Designing a minibinder against Methanobrevibacter flavodoxin

Target sequence: MKILVAYYSRSGNTKRFAEMLRRDLDADIEEIRDNQSHTGTGGYLKGAIESVIGKGSSIIVTTKDPINYDLVLIGTPVWASSPASPVITYIENNKNRFKKVGAFCTMKANGDDKTFQKISELTGKDLVKSLSITEKEMKSPNKKIKDFADEIKLL

Starting binder sequence: NLKDLKVKRKFEKMDREFKSIMEELYDELEKNGELSEKTIRKAIKKLKKLRKKVKKEIREKARSPSNRKQGKDLLSAVEFIIEFLEEELQ

The predicted pose of the binder on its target:
């Protein structure tokens, strides 16, 4: 099974778990990057507002085509119980090019259910597997990440 | 059951109110490139009032796990935005 891990990370937490999954699954990886010309003061307030109202923010063109993968794992921090606005744009740019979709998110404590629901709506796919990692769980995440990877290998 | 459906619909109404407030902020950001202090303070007041309604509904009416999760996710989203707006004032 050919797997792509596509993720956005603000502070590196989501990146850390994306890299762990890439290694455990022997997957390809793509970082979704904010457009360099997008430099709002207050960093993430505009992005958080966008996430609430379902708008995507500008991203750098990605290089890996989801159609070439049996499964794409979409990684995002939770912004206001939604995917980060760069992730919204990534999904919209690749609409109709996803086969199977899974997702993982990083969050303080809540917001994962709405985030996964939104990813499913945007991709038009039911998520084959989903993983949420709370701020507390980020201190000792290894078992949860490995269990998730093992479940994906059984698909 | 009818009670769970009424709670679900009430959270949906509060979510629409939340999104309406956010769309007003987005429109000002697009028009002006920034939010004025007056706009930020007004939004915080509206969102704190909404937060209170959401907390009350969770406490008093949300009994099913689904209703409780719906309410907690909405509450988390509202609190996330309040925090960022308050940071803009500092």
């Amino acid at each position: 099974m050919k797997i792509l891990v596509a993720y956005y990370s603000r502070s590196g937490n989501t990146k850390r778990f994306a890299e762990m999954l890439r290694r455990d699954l022997d997957a390809d990886i793509e970082e979704i990057r904010d457009n360099q010309s997008h430099t709002g003061t207050g960093g993430y307030l505009k992005g958080a507002i966008e996430s609430v109202i379902g708008k995507g923010s500008s991203i750098i063109v990605t290089t890996k085509d989801p159609i070439n993968y049996d499964l794409v794992l979409i990684g995002t921090p939770v912004w206001a119980s939604s995917p980060a606005s760069p992730v919204i744009t990534y999904i919209e740019n690749n609409k109709n090019r996803f086969k199977k979709v899974g997702a993982f998110c990083t969050m303080k404590a809540n917001g994962d259910d709405k985030t996964f629901q939104k990813i499913s709506e945007l991709t038009g796919k039911d998520l084959v597997k989903s993983l949420s990692i709370t701020e507390k769980e980020m201190k000792s995440p290894n078992k949860k990440i490995k269990d998730f990877a093992d479940e994906i290998k059984l698909l | 059951n009818l009670k769970d459906l009424k709670v679900k619909r009430k959270f949906e109404k509060m979510d629409r109110e939340f999104k309406s407030i956010m769309e007003e902020l987005y429109d000002e950001l697009e028009k002006n490139g920034e939010l004025s202090e007056k706009t930020i303070r007004k939004a915080i007041k509206k969102l704190k009032k909404l937060r209170k309604k959401v907390k009350k509904e969770i406490r008093e009416k949300a009994r099913s796990p689904s209703n409780r999760k719906q309410g907690k996710d909405l509450l988390s989203a509202v609190e996330f935005i309040i925090e960022f707006l308050e940071e803009e004032l500092q």

None of these binders was made or assayed, so every structure and binding effect described here is a computed prediction.

Variant 1. F80I replaced a phenylalanine in the binder's third helix that lay against target Ala48, Trp79 and Ala80. Predicted binding was essentially unchanged, and the starting design was retained. Ile80 reached only Ala80, but binder Phe84 now touched Ala48, which may have compensated for the lost ring.

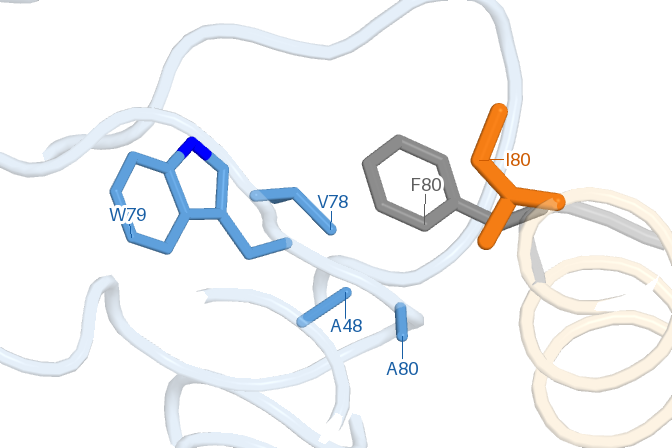
F80I beside target Ala48, Val78, Trp79 and Ala80, with the old side chain in gray, the new one in orange and target residues in blue. Each close-up shows one of several predicted models, with close polar atoms joined by dashes; some don't hold up in repeat predictions, and the text doesn't count them.

Variant 2. E30H+L35A altered binder Glu30, which formed a salt bridge with target Lys46 from the first helix, and loop residue Leu35, which grazed target Leu45. The variant was predicted to bind worse and was dropped. Neither new residue held a steady target contact. Losing the charge pair or the leucine's bulk could have been responsible.

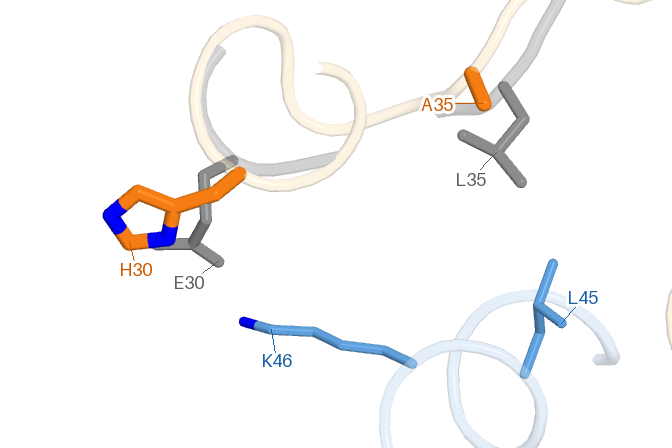
E30H+L35A, shown with target Leu45 and Lys46.

Variant 3. D73L changed a third-helix residue that hydrogen-bonded to target Ser81 and the Gly111 backbone, touched Lys114, and sat near the like charges of Asp112 and Asp113. Binding was predicted to stay about the same, so the substitution was not kept. Leu73 rested against target Asn110 and Lys114 without those hydrogen bonds. Reduced repulsion and new polar contacts elsewhere, including binder Glu83 with target Lys108, may have offset the loss.

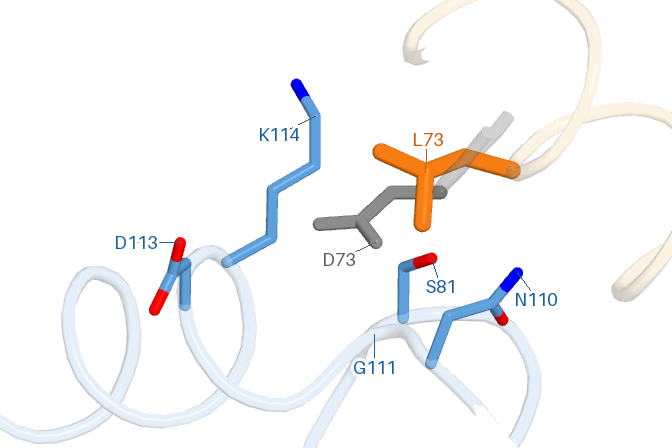
D73L among target Ser81, Asn110, Gly111, Asp113 and Lys114.

Variant 4. A77K+E88L changed two third-helix residues: Ala77, which touched target Ala80, and Glu88, which touched target Leu45. This pair was predicted to bind far worse and was discarded. No reliable binding arrangement emerged, so new contacts could not be assigned. A long, charged lysine might not fit where alanine sat close to the target, though its effect was not isolated.

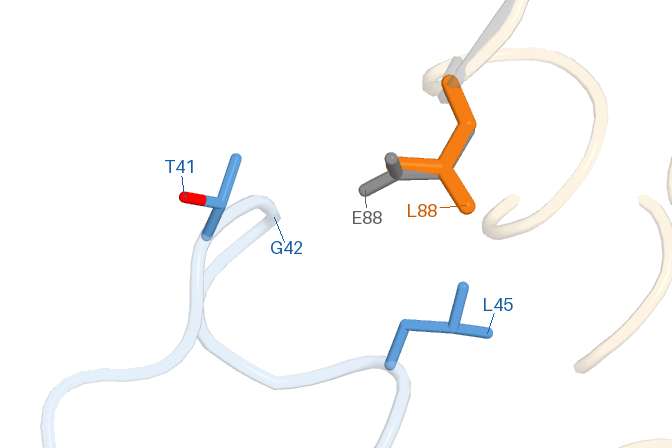
E88L near target Thr41, Gly42 and Leu45, with the variant overlaid on the earlier design's pose.

Variant 5. S76A removed the hydroxyl from a third-helix serine that only brushed target Ser81 and Asn110. The variant was predicted to bind better and became the best design so far. Ala76 settled against target Asn110, while binder Lys69 gained a hydrogen bond to Asn110 and binder Asp73 gained one to the target's Asp113 backbone. Alanine favors helices and has no hydroxyl to strip of water, which probably helped this segment sit snugly against the target loop.

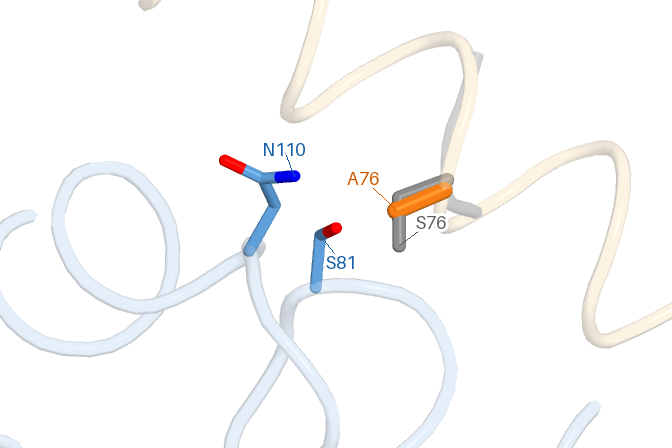
S76A beside target Ser81 and Asn110.

Variant 6. K19E+K46E reversed two charges on the binder. Lys19, in the first helix, lay near the like charge of target Lys114, while the binder's own Lys46, in the second helix, had no steady target contact. Better binding was predicted, and both substitutions were carried forward with S76A. Glu19 only skimmed target Val52 and Ile53, and Glu46 made no lasting contact. Relief of repulsion from Lys114 was a plausible reason, but neither substitution was tried alone.

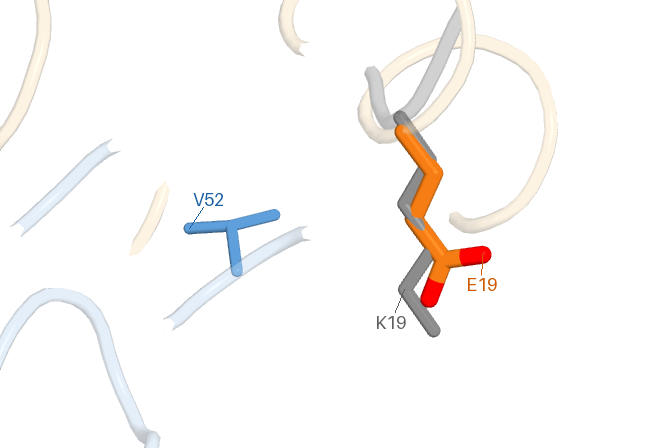
K19E next to target Val52.

Variant 7. F18Y+Y26K changed two aromatic residues in the first helix. Phe18 touched target Val52, and Tyr26 spread across target Ile49, Glu50, Ile53 and Lys55. The prediction was for much worse binding, and the pair was rejected. The binder could not be placed on the target with confidence. Both substitutions brought polar groups toward a largely nonpolar helix face, so either could have disrupted it.

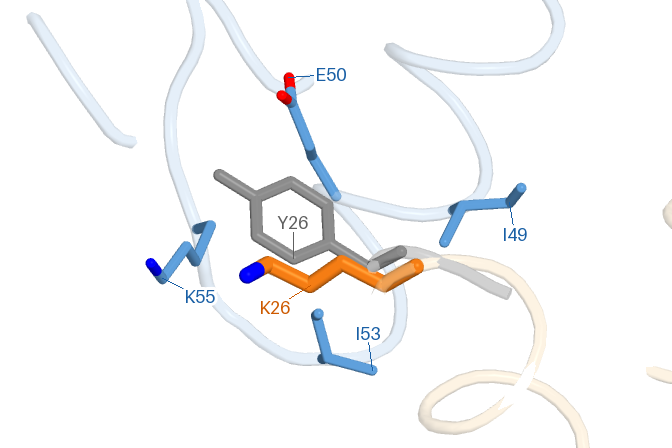
Y26K with target Ile49, Glu50, Ile53 and Lys55.

Variant 8. D73M returned to binder Asp73, which by now hydrogen-bonded to target Ser81 and to the backbones of Gly111, Asp113 and Lys114. The variant was predicted to bind far worse, leaving the best design so far unchanged. Met73 kept only a contact with Lys114. The first helix also lost contacts, including the salt bridge from binder Asp15 to target Lys114. Leucine had been tolerated here in the starting design, so perhaps the fuller hydrogen-bond network had become costlier to lose, or methionine simply fitted less well.

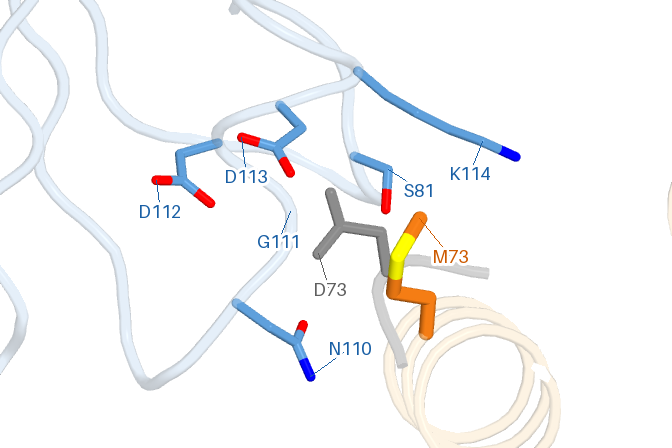
D73M among target Ser81, Asn110, Gly111, Asp112, Asp113 and Lys114.

Variant 9. E23Q+K72M neutralized binder Glu23, which leaned on target Ile53 from the first helix, and Lys72, which grazed target Asn110 from the third. The pair was predicted to bind about as well as the best design so far and was not adopted. Gln23 and Met72 reproduced the old contacts, suggesting that neither charge mattered much.

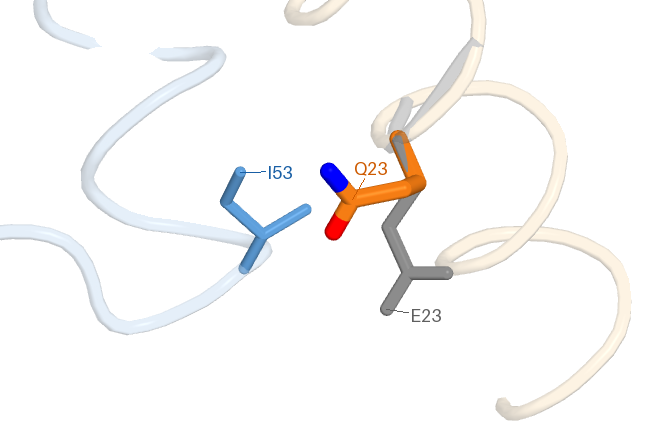
E23Q beside target Ile53.

Variant 10. F80Y+E88W enlarged two third-helix residues. Phe80 touched target Tyr44, Ala48, Trp79 and Ala80, while Glu88 touched target Thr41 and Leu45 and hydrogen-bonded to the Gly42 backbone. No clear change in binding was predicted, and neither substitution was kept. Tyr80 retained its contacts except with Tyr44, and Trp88 lay against Gly42 and Leu45 without the hydrogen bond. The extra bulk apparently fitted but brought no net benefit.

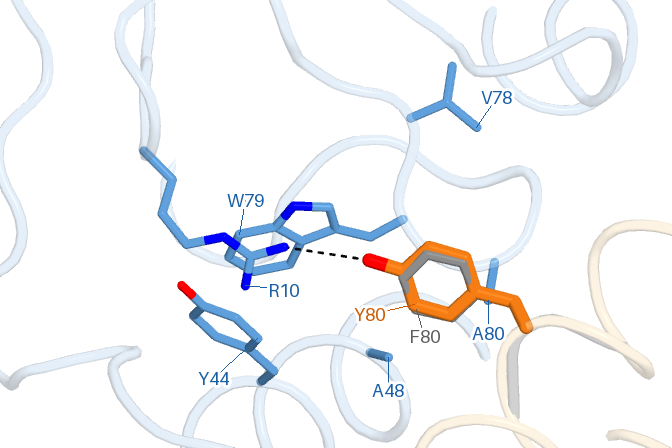
F80Y with target Arg10, Tyr44, Ala48, Val78, Trp79 and Ala80.

Variant 11. K69Q+A76G altered two third-helix residues facing the target. Lys69 formed a salt bridge with target Asp112, hydrogen-bonded to Asn110 and touched Asp113, while Ala76 rested on Asn110. Predicted binding was far worse, and the variant was set aside. Both new residues made only glancing contacts, and binder Asp73 lost its hydrogen bonds to the Asp113 and Lys114 backbones. The missing charge and glycine's tendency to loosen helices may both have contributed.

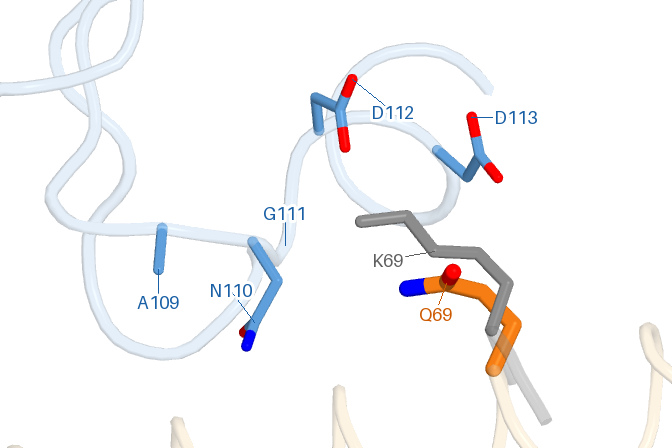
K69Q near target Ala109, Asn110, Gly111, Asp112 and Asp113.

Variant 12. K69H changed only binder Lys69, the partner of target Asn110, Asp112 and Asp113. It was predicted to bind worse, so lysine stayed. His69 just brushed Asp113, with neither the salt bridge nor the hydrogen bond. Histidine is shorter than lysine and mostly uncharged at neutral pH, so this result and the previous one suggested that the acidic patch favored a long, positive side chain.

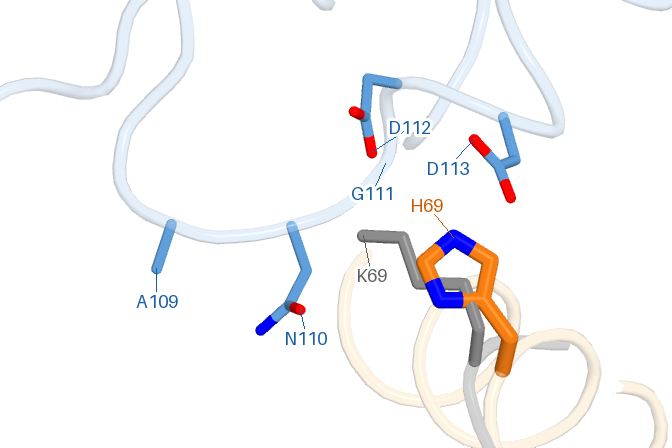
K69H near target Ala109, Asn110, Gly111, Asp112 and Asp113.

Variant 13. E88Q removed the charge from binder Glu88, which contacted target Thr41 and Leu45 and hydrogen-bonded to the Gly42 backbone. Predicted binding hardly moved, and glutamate was retained. Gln88 touched only Leu45. As with tryptophan here, the hydrogen bond seemed dispensable, perhaps because water could replace it at the edge of the interface.

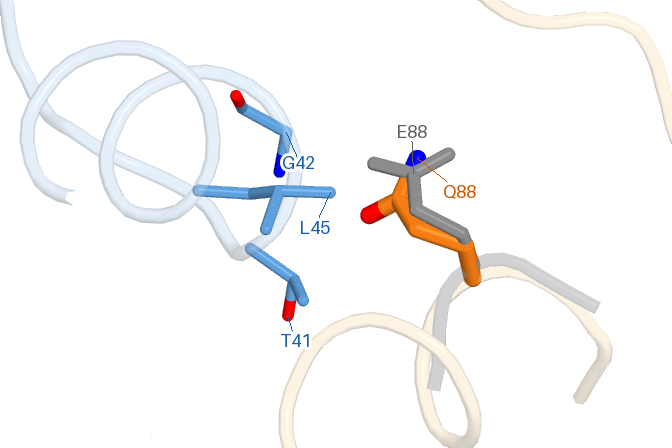
E88Q beside target Thr41, Gly42 and Leu45.

Variant 14. F84L replaced a third-helix ring that lay against target Thr41, Tyr44 and Leu45. This variant was predicted to bind better and took over as the best design so far. Leu84 kept the Tyr44 and Leu45 contacts but no longer reached Thr41. The contacts alone did not explain the gain, although a smaller, helix-favoring side chain may have fitted more comfortably.

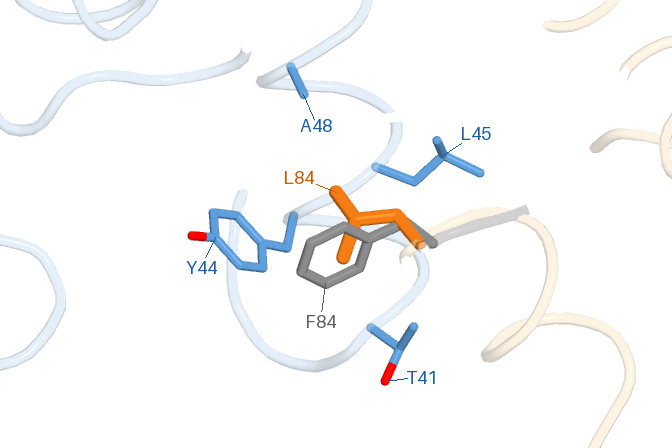
F84L with target Thr41, Tyr44, Leu45 and Ala48.

Variant 15. Y26F removed the hydroxyl from binder Tyr26, which covered target Ile49, Glu50, Ile53 and Lys55. The variant was predicted to bind about equally well, and tyrosine was kept. Phe26 touched the same residues, implying that the ring, rather than the hydroxyl, supplied the useful contact.

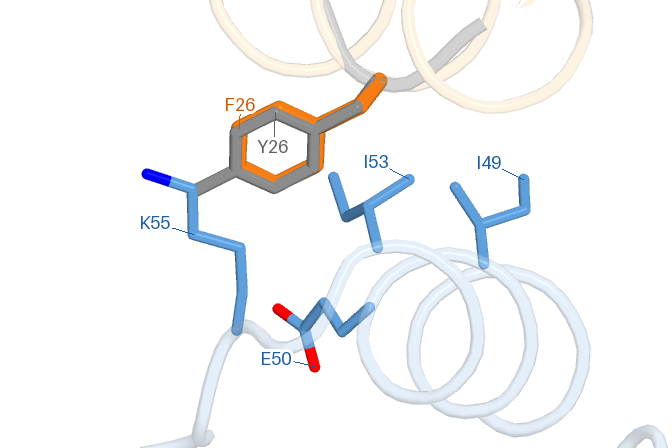
Y26F with target Ile49, Glu50, Ile53 and Lys55.

The best design overall was variant 14, carrying K19E+K46E+S76A+F84L. It was predicted to bind far better than the starting design, with a confidently modelled interface.

Final binder sequence: NLKDLKVKRKFEKMDREFESIMEELYDELEKNGELSEKTIRKAIKELKKLRKKVKKEIREKARSPSNRKQGKDLLAAVEFIIELLEEELQ

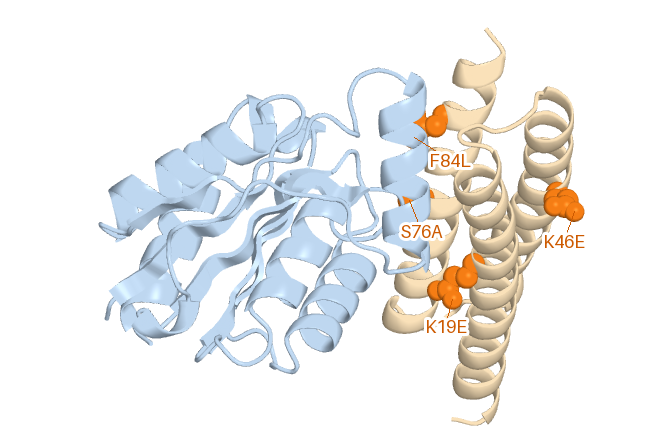
The final complex, with the target in pale blue, the binder in pale orange and side chains that differ from the start as orange spheres.

The predictions favored nonpolar cover for the target helix bearing Tyr44, Leu45, Ala48, Ile49, Val52 and Ile53, and for nearby Trp79 and Ala80. Binder Phe18, Met22, Leu25 and Tyr26 provided it from the first helix, and Ala77, Phe80, Ile81, Leu84 and Leu85 from the third. Leucine was preferred to phenylalanine at 84, either aromatic ring served at 26, and positions 80 and 88 tolerated some variety.

Around target Asn110 to Lys114, the predictions favored lysine at binder position 69, a small alanine at 76, a hydrogen-bonding aspartate at 73 and an acidic neighbor for Lys114, supplied by Asp15. They argued against histidine at 69 and methionine at 73. Judging only from paired substitutions, they also discouraged lysine at 19, 26 or 77, glycine at 76, and losing Glu30 together with Leu35.